Scientist: The target is a DUF2190 family protein from a Methanosarcinales archaeon.

Target sequence: MIDVNTLRPSGIRRKLMMSAVHVVTTAGNYIIGHFPHGATLRGIWFVPTVALTVADEVMDIGITATGKTIIDAVTVPYTTSAIGTPVDIFQTKGTTGGLTELAAGATVWATPTGASTAGTGFFVIEYEDRNN

Starting minibinder: QNLFFTADIDEDLNPKANVRNILDQLKDYAKSFNSTEKKAMKKFLKAMIKRFFKDGSDDDDVDVEFYDGFKFEEQ

This is the structural model for those sequences.
Amino acid sequence: MIDVNTLRPSGIRRKLMMSAVHVVTTAGNYIIGHFPHGATLRGIWFVPTVALTVADEVMDIGITATGKTIIDAVTVPYTTSAIGTPVDIFQTKGTTGGLTELAAGATVWATPTGASTAGTGFFVIEYEDRNN
Amino acid sequence: QNLFFTADIDEDLNPKANVRNILDQLKDYAKSFNSTEKKAMKKFLKAMIKRFFKDGSDDDDVDVEFYDGFKFEEQ
Repeated sequence: MIDVNTLRPSGIRRKLMMSAVHVVTTAGNYIIGHFPHGATLRGIWFVPTVALTVADEVMDIGITATGKTIIDAVTVPYTTSAIGTPVDIFQTKGTTGGLTELAAGATVWATPTGASTAGTGFFVIEYEDRNN
Repeated sequence: QNLFFTADIDEDLNPKANVRNILDQLKDYAKSFNSTEKKAMKKFLKAMIKRFFKDGSDDDDVDVEFYDGFKFEEQ
């Protein structure tokens, strides 16, 4: 997977968008990205700043609050959770939901639905900007 | 204050220059983060450097232990 993402070097610009830190054990809908010019999604990671404990977290990723059109119910394991260790939530569930082309003005939301009792972290979205 | 940090990966730059550019852009954004959060960001970038900078264009430098710009700061 990583090597596949590096096979298209010219004419395509890759960007990273990093969200604010969110408490992912609290019910809520968290904005994790905004794309005024649209984007092609290439990756999404969750990076703990406080490790998950007790139970796995489950996340939906979409373009609306509570939406899951990008990722439907990806598991973030607590047993391997460590501060700064990225969890690939796009690669793990890249075929569920499946939306990767975002229209101009899109906002991306994460909705945790699991039962983890601790955990904070930020999201990182890798994307391509096809405009020049 | 931006709500999101955005960094460019410039496929025309060698990996070391790209890493330095990302770190320079990240410094201002990360000022609002505590020391643990900053450490998590740097660890994330270190773990993902091979992914972000192995584009395979003109440079077979797949050894991404170029961390000169990733030195951890004091907690």

Colleague: The structures and binding effects here, however plausible, are computed predictions rather than measurements.

Scientist: Is the variant with D8->V, F44->W and K54->R predicted to be the better binder?

Colleague: No, predicted comparable, so we keep the starting design. In the binder's strand, V8 trades a salt bridge with target K15 for packing against R13 and K15. In its second helix, W44 leaves target W45 but reaches L16 and M18, while loop residue R54 nears the target's like-charged R14. Gains and losses may cancel.

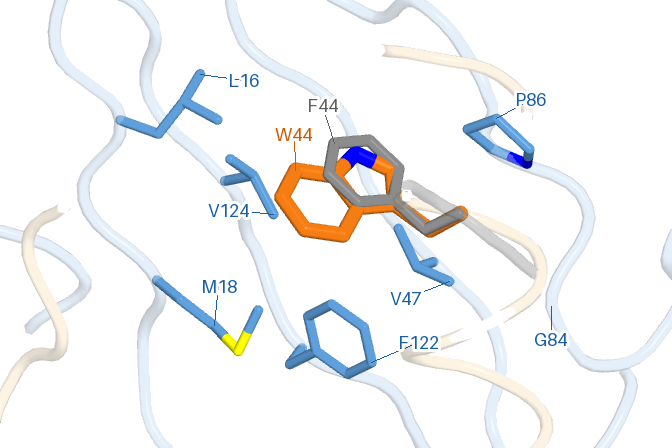
F44->W near target L16, M18, V47 and P86, with the old side chain gray, the new one orange and target residues blue. In every panel, a dashed line is a polar contact in that particular model; a bond that most other predictions lack is treated as absent in the text.

Scientist: Would A40->G with K54->E likely compromise the binder's hold?

Colleague: Yes, the predicted hold weakens. A40, in the second helix, grazes target V47, T49 and F122, while K54 has no steady partner. Glycine may loosen the helix, but the variant cannot be placed reliably, so its contacts are unknown.

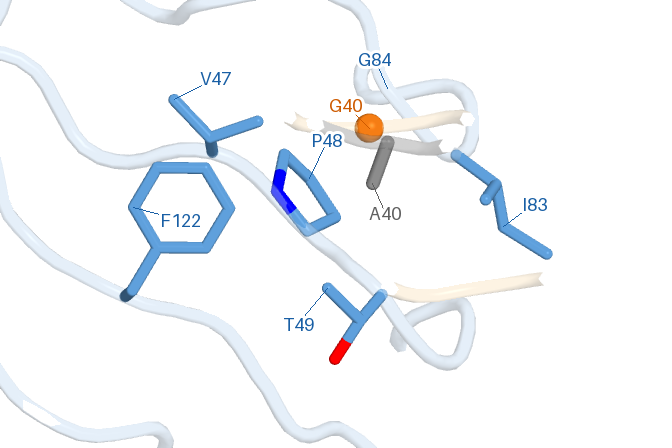
A40->G near target V47, T49, I83 and F122.

Scientist: Is the predicted effect of A40->Q with D55->A on affinity positive, negative or null?

Colleague: Negative in the model, again without a trustworthy arrangement. Glutamine may crowd the space alanine occupies, though losing the charge of D55, a loop residue with no stable target contact, could also matter.

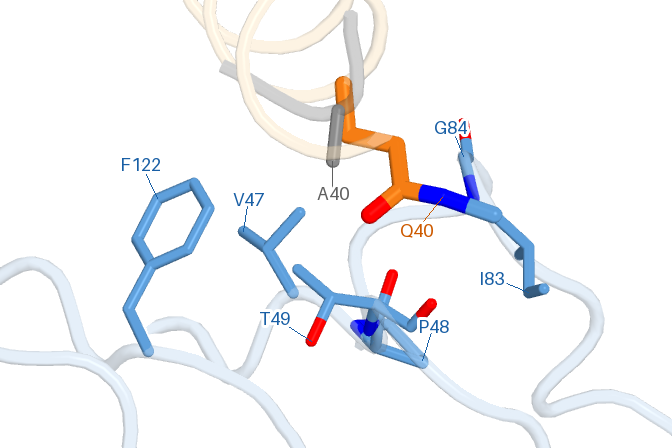
A40->Q near target V47, T49, I83 and F122.

Scientist: What's the likely effect of A40->G with R51->A?

Colleague: Likely a loss in binding, with the binder's placement uncertain. R51, in the second helix, lies against target W45 and forms a salt bridge with E126, which alanine cannot do. Either substitution could be responsible.

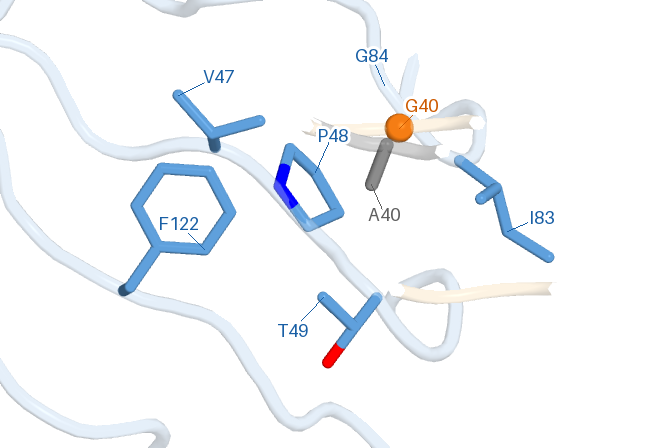
A40->G beside target V47, P48, T49 and G84.

Scientist: Does F5->W with L26->V make a better predicted binder?

Colleague: No, predicted comparable, and neither is kept. In the strand, W5 retains the backbone hydrogen bond to target M18 but stops packing against it. In the first helix, V26 still touches M18, so a smaller hydrophobic residue seems tolerable.

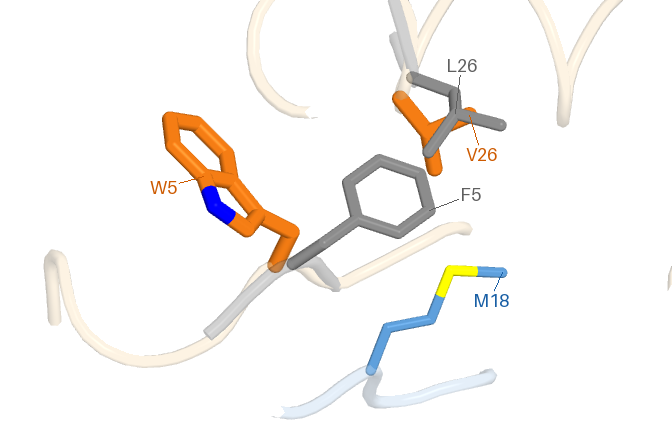
F5->W and L26->V around target M18.

Scientist: Would F4->A with A47->V likely loosen the hold?

Colleague: Yes, it likely would. The strand's F4 covers target M17, S19 and I31 through H34, whereas alanine reaches only M17. Position 47, in the second helix, meets target P86 either way, so losing the ring is the more evident explanation.

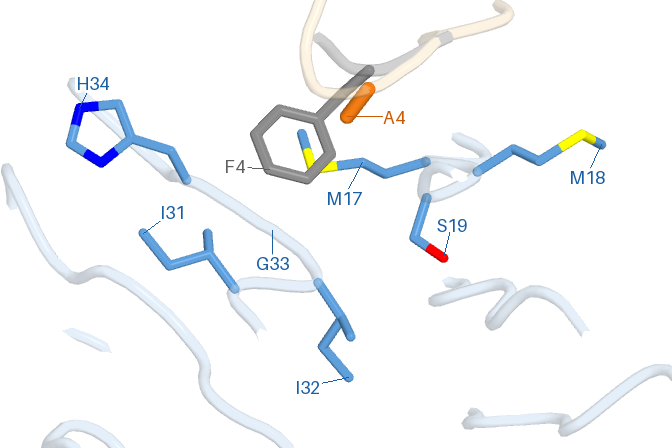
F4->A near target M17, S19, I31 and H34.

Scientist: How do F33->W and K43->M affect predicted affinity?

Colleague: Positively, and this becomes the working design. In a loop, the larger W33 keeps target V21 and adds F122. In the second helix, M43 gives up hydrogen bonds to target I83 and T85 and rests against I83 and G84. Both plausibly add hydrophobic burial, though their shares are unknown.

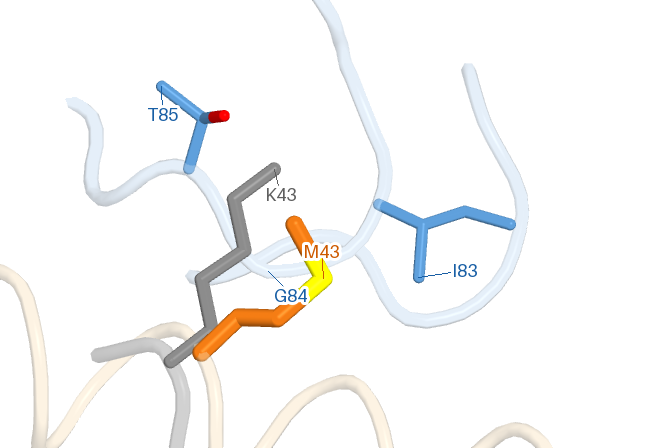
K43->M beside target I83, G84 and T85.

Scientist: What's the likely effect of F5->K with A40->Y?

Colleague: Likely a large loss in binding. K5 retains its contacts with target M18 but puts a charge beside that nonpolar side chain. Y40 extends from target T49 to I83 and G84, while binder L26 loses M18 and T36 loses I83. The bulky ring may wedge the partners apart.

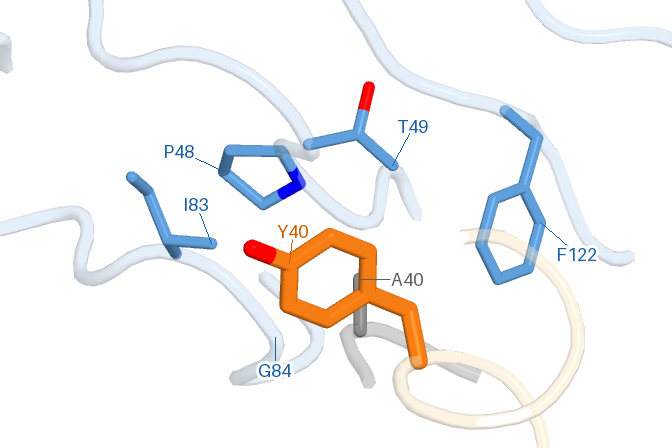
A40->Y near target T49, I83, G84 and F122.

Scientist: Is the variant with N2->P, F5->V and M48->F predicted to bind better?

Colleague: Yes, predicted better, and all three join the working design. P2, near the terminus, has no lasting target contact. V5, well suited to a strand, preserves the contacts with target M18. In the second helix, F48 keeps target W45 and exchanges P86 for L16 and E126. Binder L3 also gains a backbone hydrogen bond to target A20, extending the strand pairing. No substitution can take sole credit.

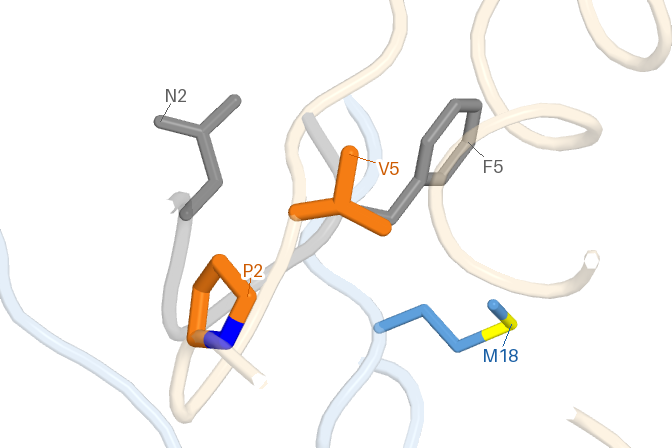
F5->V and N2->P, with target M18.

Scientist: Would F44->H with R51->M likely compromise the hold?

Colleague: Yes, severely in the prediction. H44 still meets target W45, V47, P86 and V124, and M51 still meets W45, so their contacts don't explain it. Histidine may be too polar for a patch that accommodates phenylalanine and tryptophan, or arginine's charge may matter.

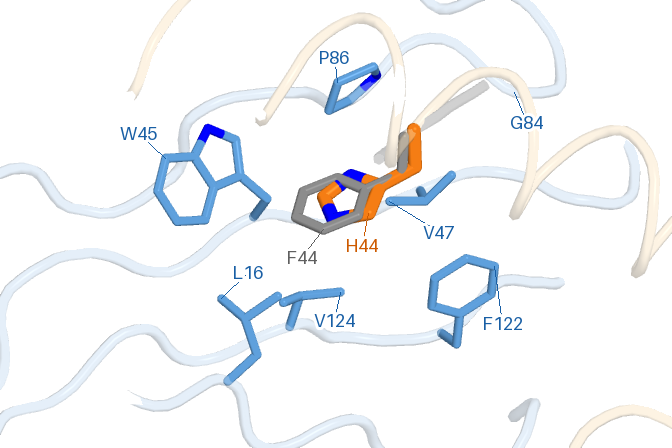
F44->H among target W45, V47, P86 and V124.

Scientist: Is the modelled effect of F4->Y with A7->V positive, negative or null?

Colleague: Null, so the working design stays. Y4 covers the same target patch and adds I32, while V7, further along the strand, keeps its backbone hydrogen bond to target L16. Either aromatic ring seems to serve at position 4.

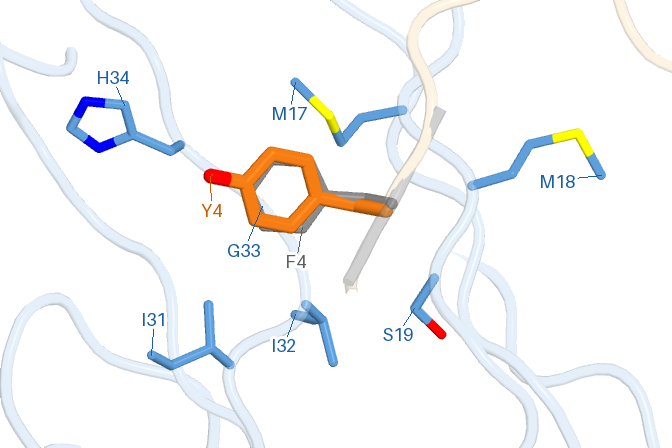
F4->Y near target M17, I31, I32 and H34.

Scientist: What's the likely effect of E11->M with L26->Y?

Colleague: Likely a loss in binding. Loop residue E11 touches target R13, whereas methionine only brushes P9. Y26 keeps target M18 and adds a hydrogen bond to the L16 backbone. Removing an acid near target arginines, or crowding position 26, may outweigh that bond.

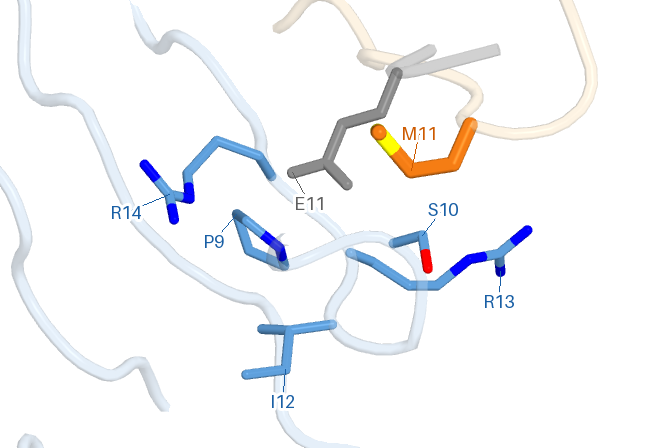
E11->M near target P9, R13 and R14.

Scientist: Is the E37->Q and F52->W variant predicted to be the better binder?

Colleague: No, predicted comparable, and it is set aside. Both sit in the second helix: Q37 still contacts target V21 and T49, and W52 still contacts R14. The charge at 37 appears dispensable, and the larger ring finds no new partner.

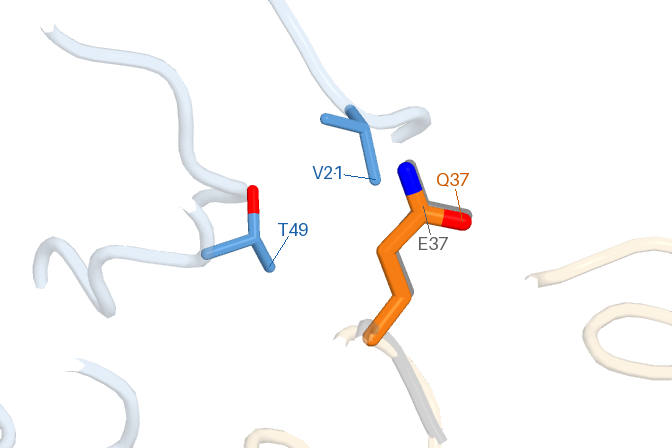
E37->Q beside target V21 and T49.

Scientist: Would D8->Y with M41->V likely weaken the hold?

Colleague: Unlikely; the predicted hold stays about the same, and neither carries forward. Y8 swaps the salt bridge with target K15 for contact with R13. In the second helix, V41 keeps target M18 and adds F122. As with D8->V, that salt bridge looks replaceable.

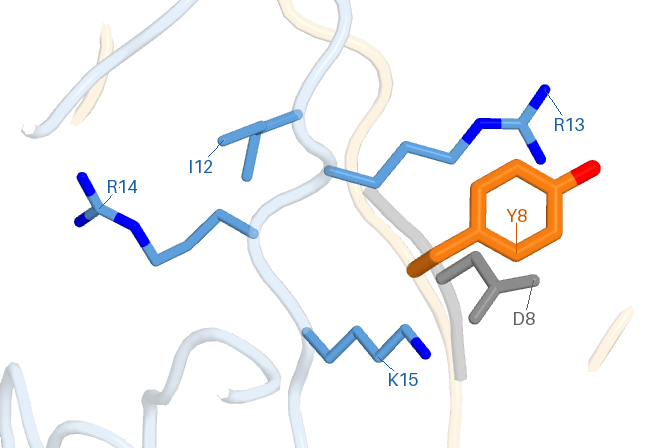
D8->Y near target I12, R13 and K15.

Scientist: Which way do L3->K, F4->Q and D10->F move predicted affinity?

Colleague: Downward. Just before the strand, K3 keeps its backbone bond to target A20 but loses I31. Q4 hydrogen-bonds to the target's H34 backbone but loses I31 and G33, and F10, in the strand, loses target I12. Polar side chains at 3 and 4 probably cover this surface poorly.

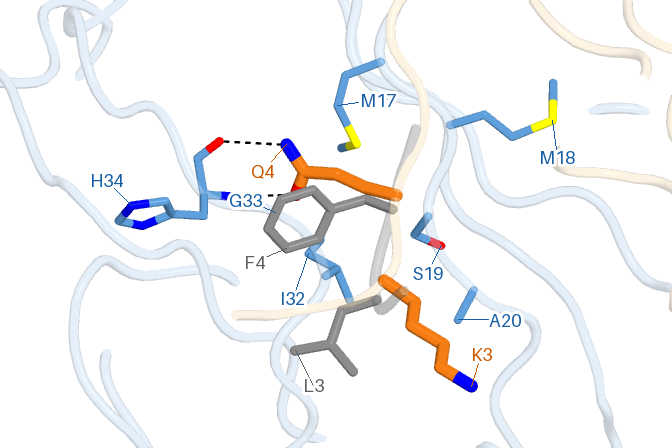
F4->Q and L3->K near target M17, A20, G33 and H34.

Scientist: What's the likely effect of F4->Q with Y29->L?

Colleague: Likely a large loss in binding. Q4 again gains the H34 bond and loses I31. In the first helix, Y29 lies against target M18, S19 and A20 and hydrogen-bonds to the A20 backbone. Leucine, shorter and lacking a hydroxyl, only skims M18 and S19, which plausibly deepens the loss.

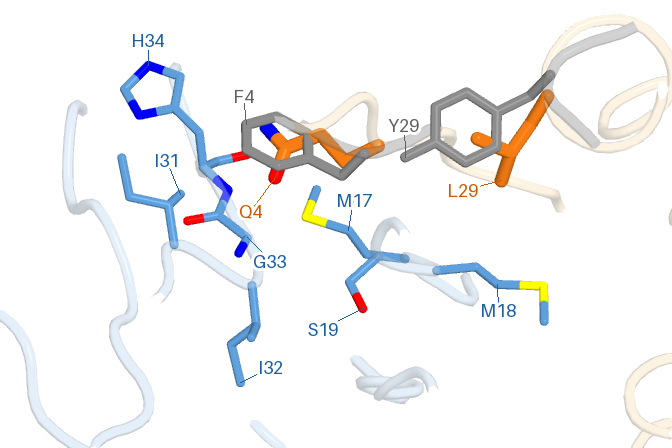
F4->Q and Y29->L near target M17, M18, S19 and H34.

Scientist: Is the variant with I9->T and Y29->N predicted to bind better?

Colleague: No, predicted far worse. In the strand, T9 keeps the backbone pairing with target R14 and adds a hydrogen bond there, but stops packing against R14, K15 and L16. N29 has no persistent target contact. The lost nonpolar surface at both positions probably matters.

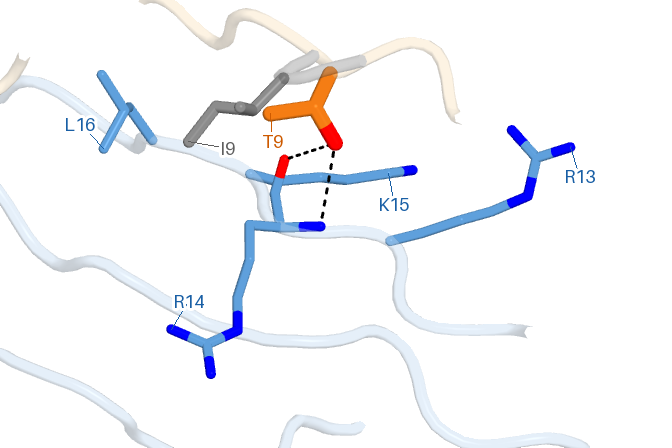
I9->T beside target R14, K15 and L16.

Scientist: Would Q1->G with I9->V likely compromise the hold?

Colleague: Unlikely; the predicted hold tightens, and both enter the working design. The terminal residue has no steady target contact either way. V9 loses target K15 but keeps the R14 backbone bond and, unlike the similarly shaped threonine, the packing against R14 and L16. The contacts don't explain the gain.

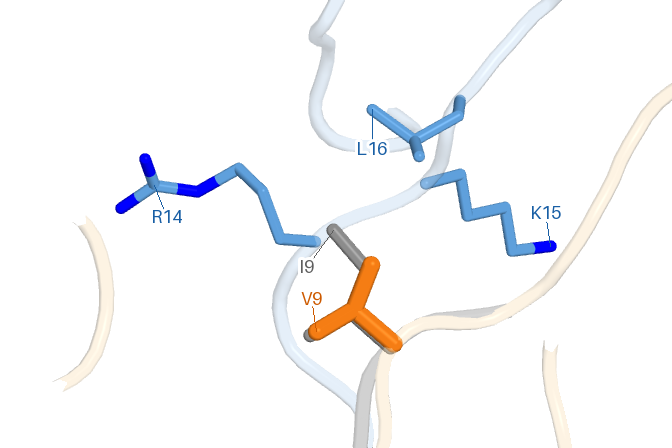
I9->V beside target R14, K15 and L16.

Scientist: Is the predicted effect of K16->F with A47->S positive, negative or null?

Colleague: Negative. Position 16, in the binder's first helix, stays clear of the target, and S47 still touches target P86. Serine may suit that nonpolar contact and the helix less well. Binder F52 also loses target R14, while R51 approaches that like charge.

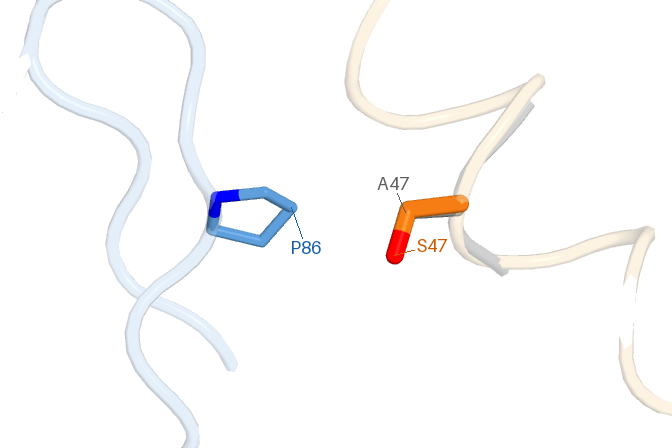
A47->S beside target P86.

Scientist: Which design comes out best, and what does this target want?

Colleague: The working design carrying Q1->G, N2->P, F5->V, I9->V, F33->W, K43->M and M48->F is predicted to bind far better than the start, with a confidently modelled interface.

Final sequence: GPLFVTADVDEDLNPKANVRNILDQLKDYAKSWNSTEKKAMKMFLKAFIKRFFKDGSDDDDVDVEFYDGFKFEEQ

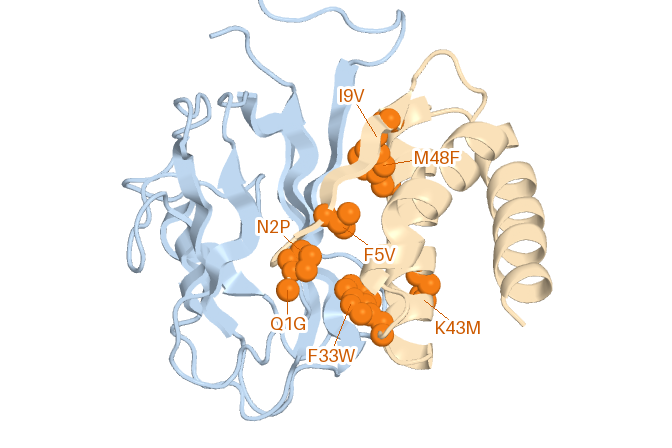
The whole final complex, with the target pale blue, the binder pale orange and side chains that differ from the start as orange spheres.

Colleague: The predictions favor a binder whose backbone, at positions 3, 5, 7 and 9, pairs with target A20, M18, L16 and R14. Along that stretch they favor leucine at 3, an aromatic ring at 4 over target M17, I31 and H34, and valine at 5 and 9.

Beyond the strand, they favor Y29 for packing against target M18 and bonding to the A20 backbone, W33 against V21 and F122, and M43 by G84. A large nonpolar ring at 44 covers target V47, P86 and V124, and F48 meets L16. Alanine looks best retained at 40 and 47, and arginine at 51, where it ends up against target W45 and D88. Binder positions 8, 37, 41 and 52 appear more forgiving.

Since substitutions come in groups, individual roles remain inferences. Still, the predictions argue against glycine or bulk at 40, removing the rings at 4 and 29, and polar replacements at 4, 9 or 44, even where they add a hydrogen bond.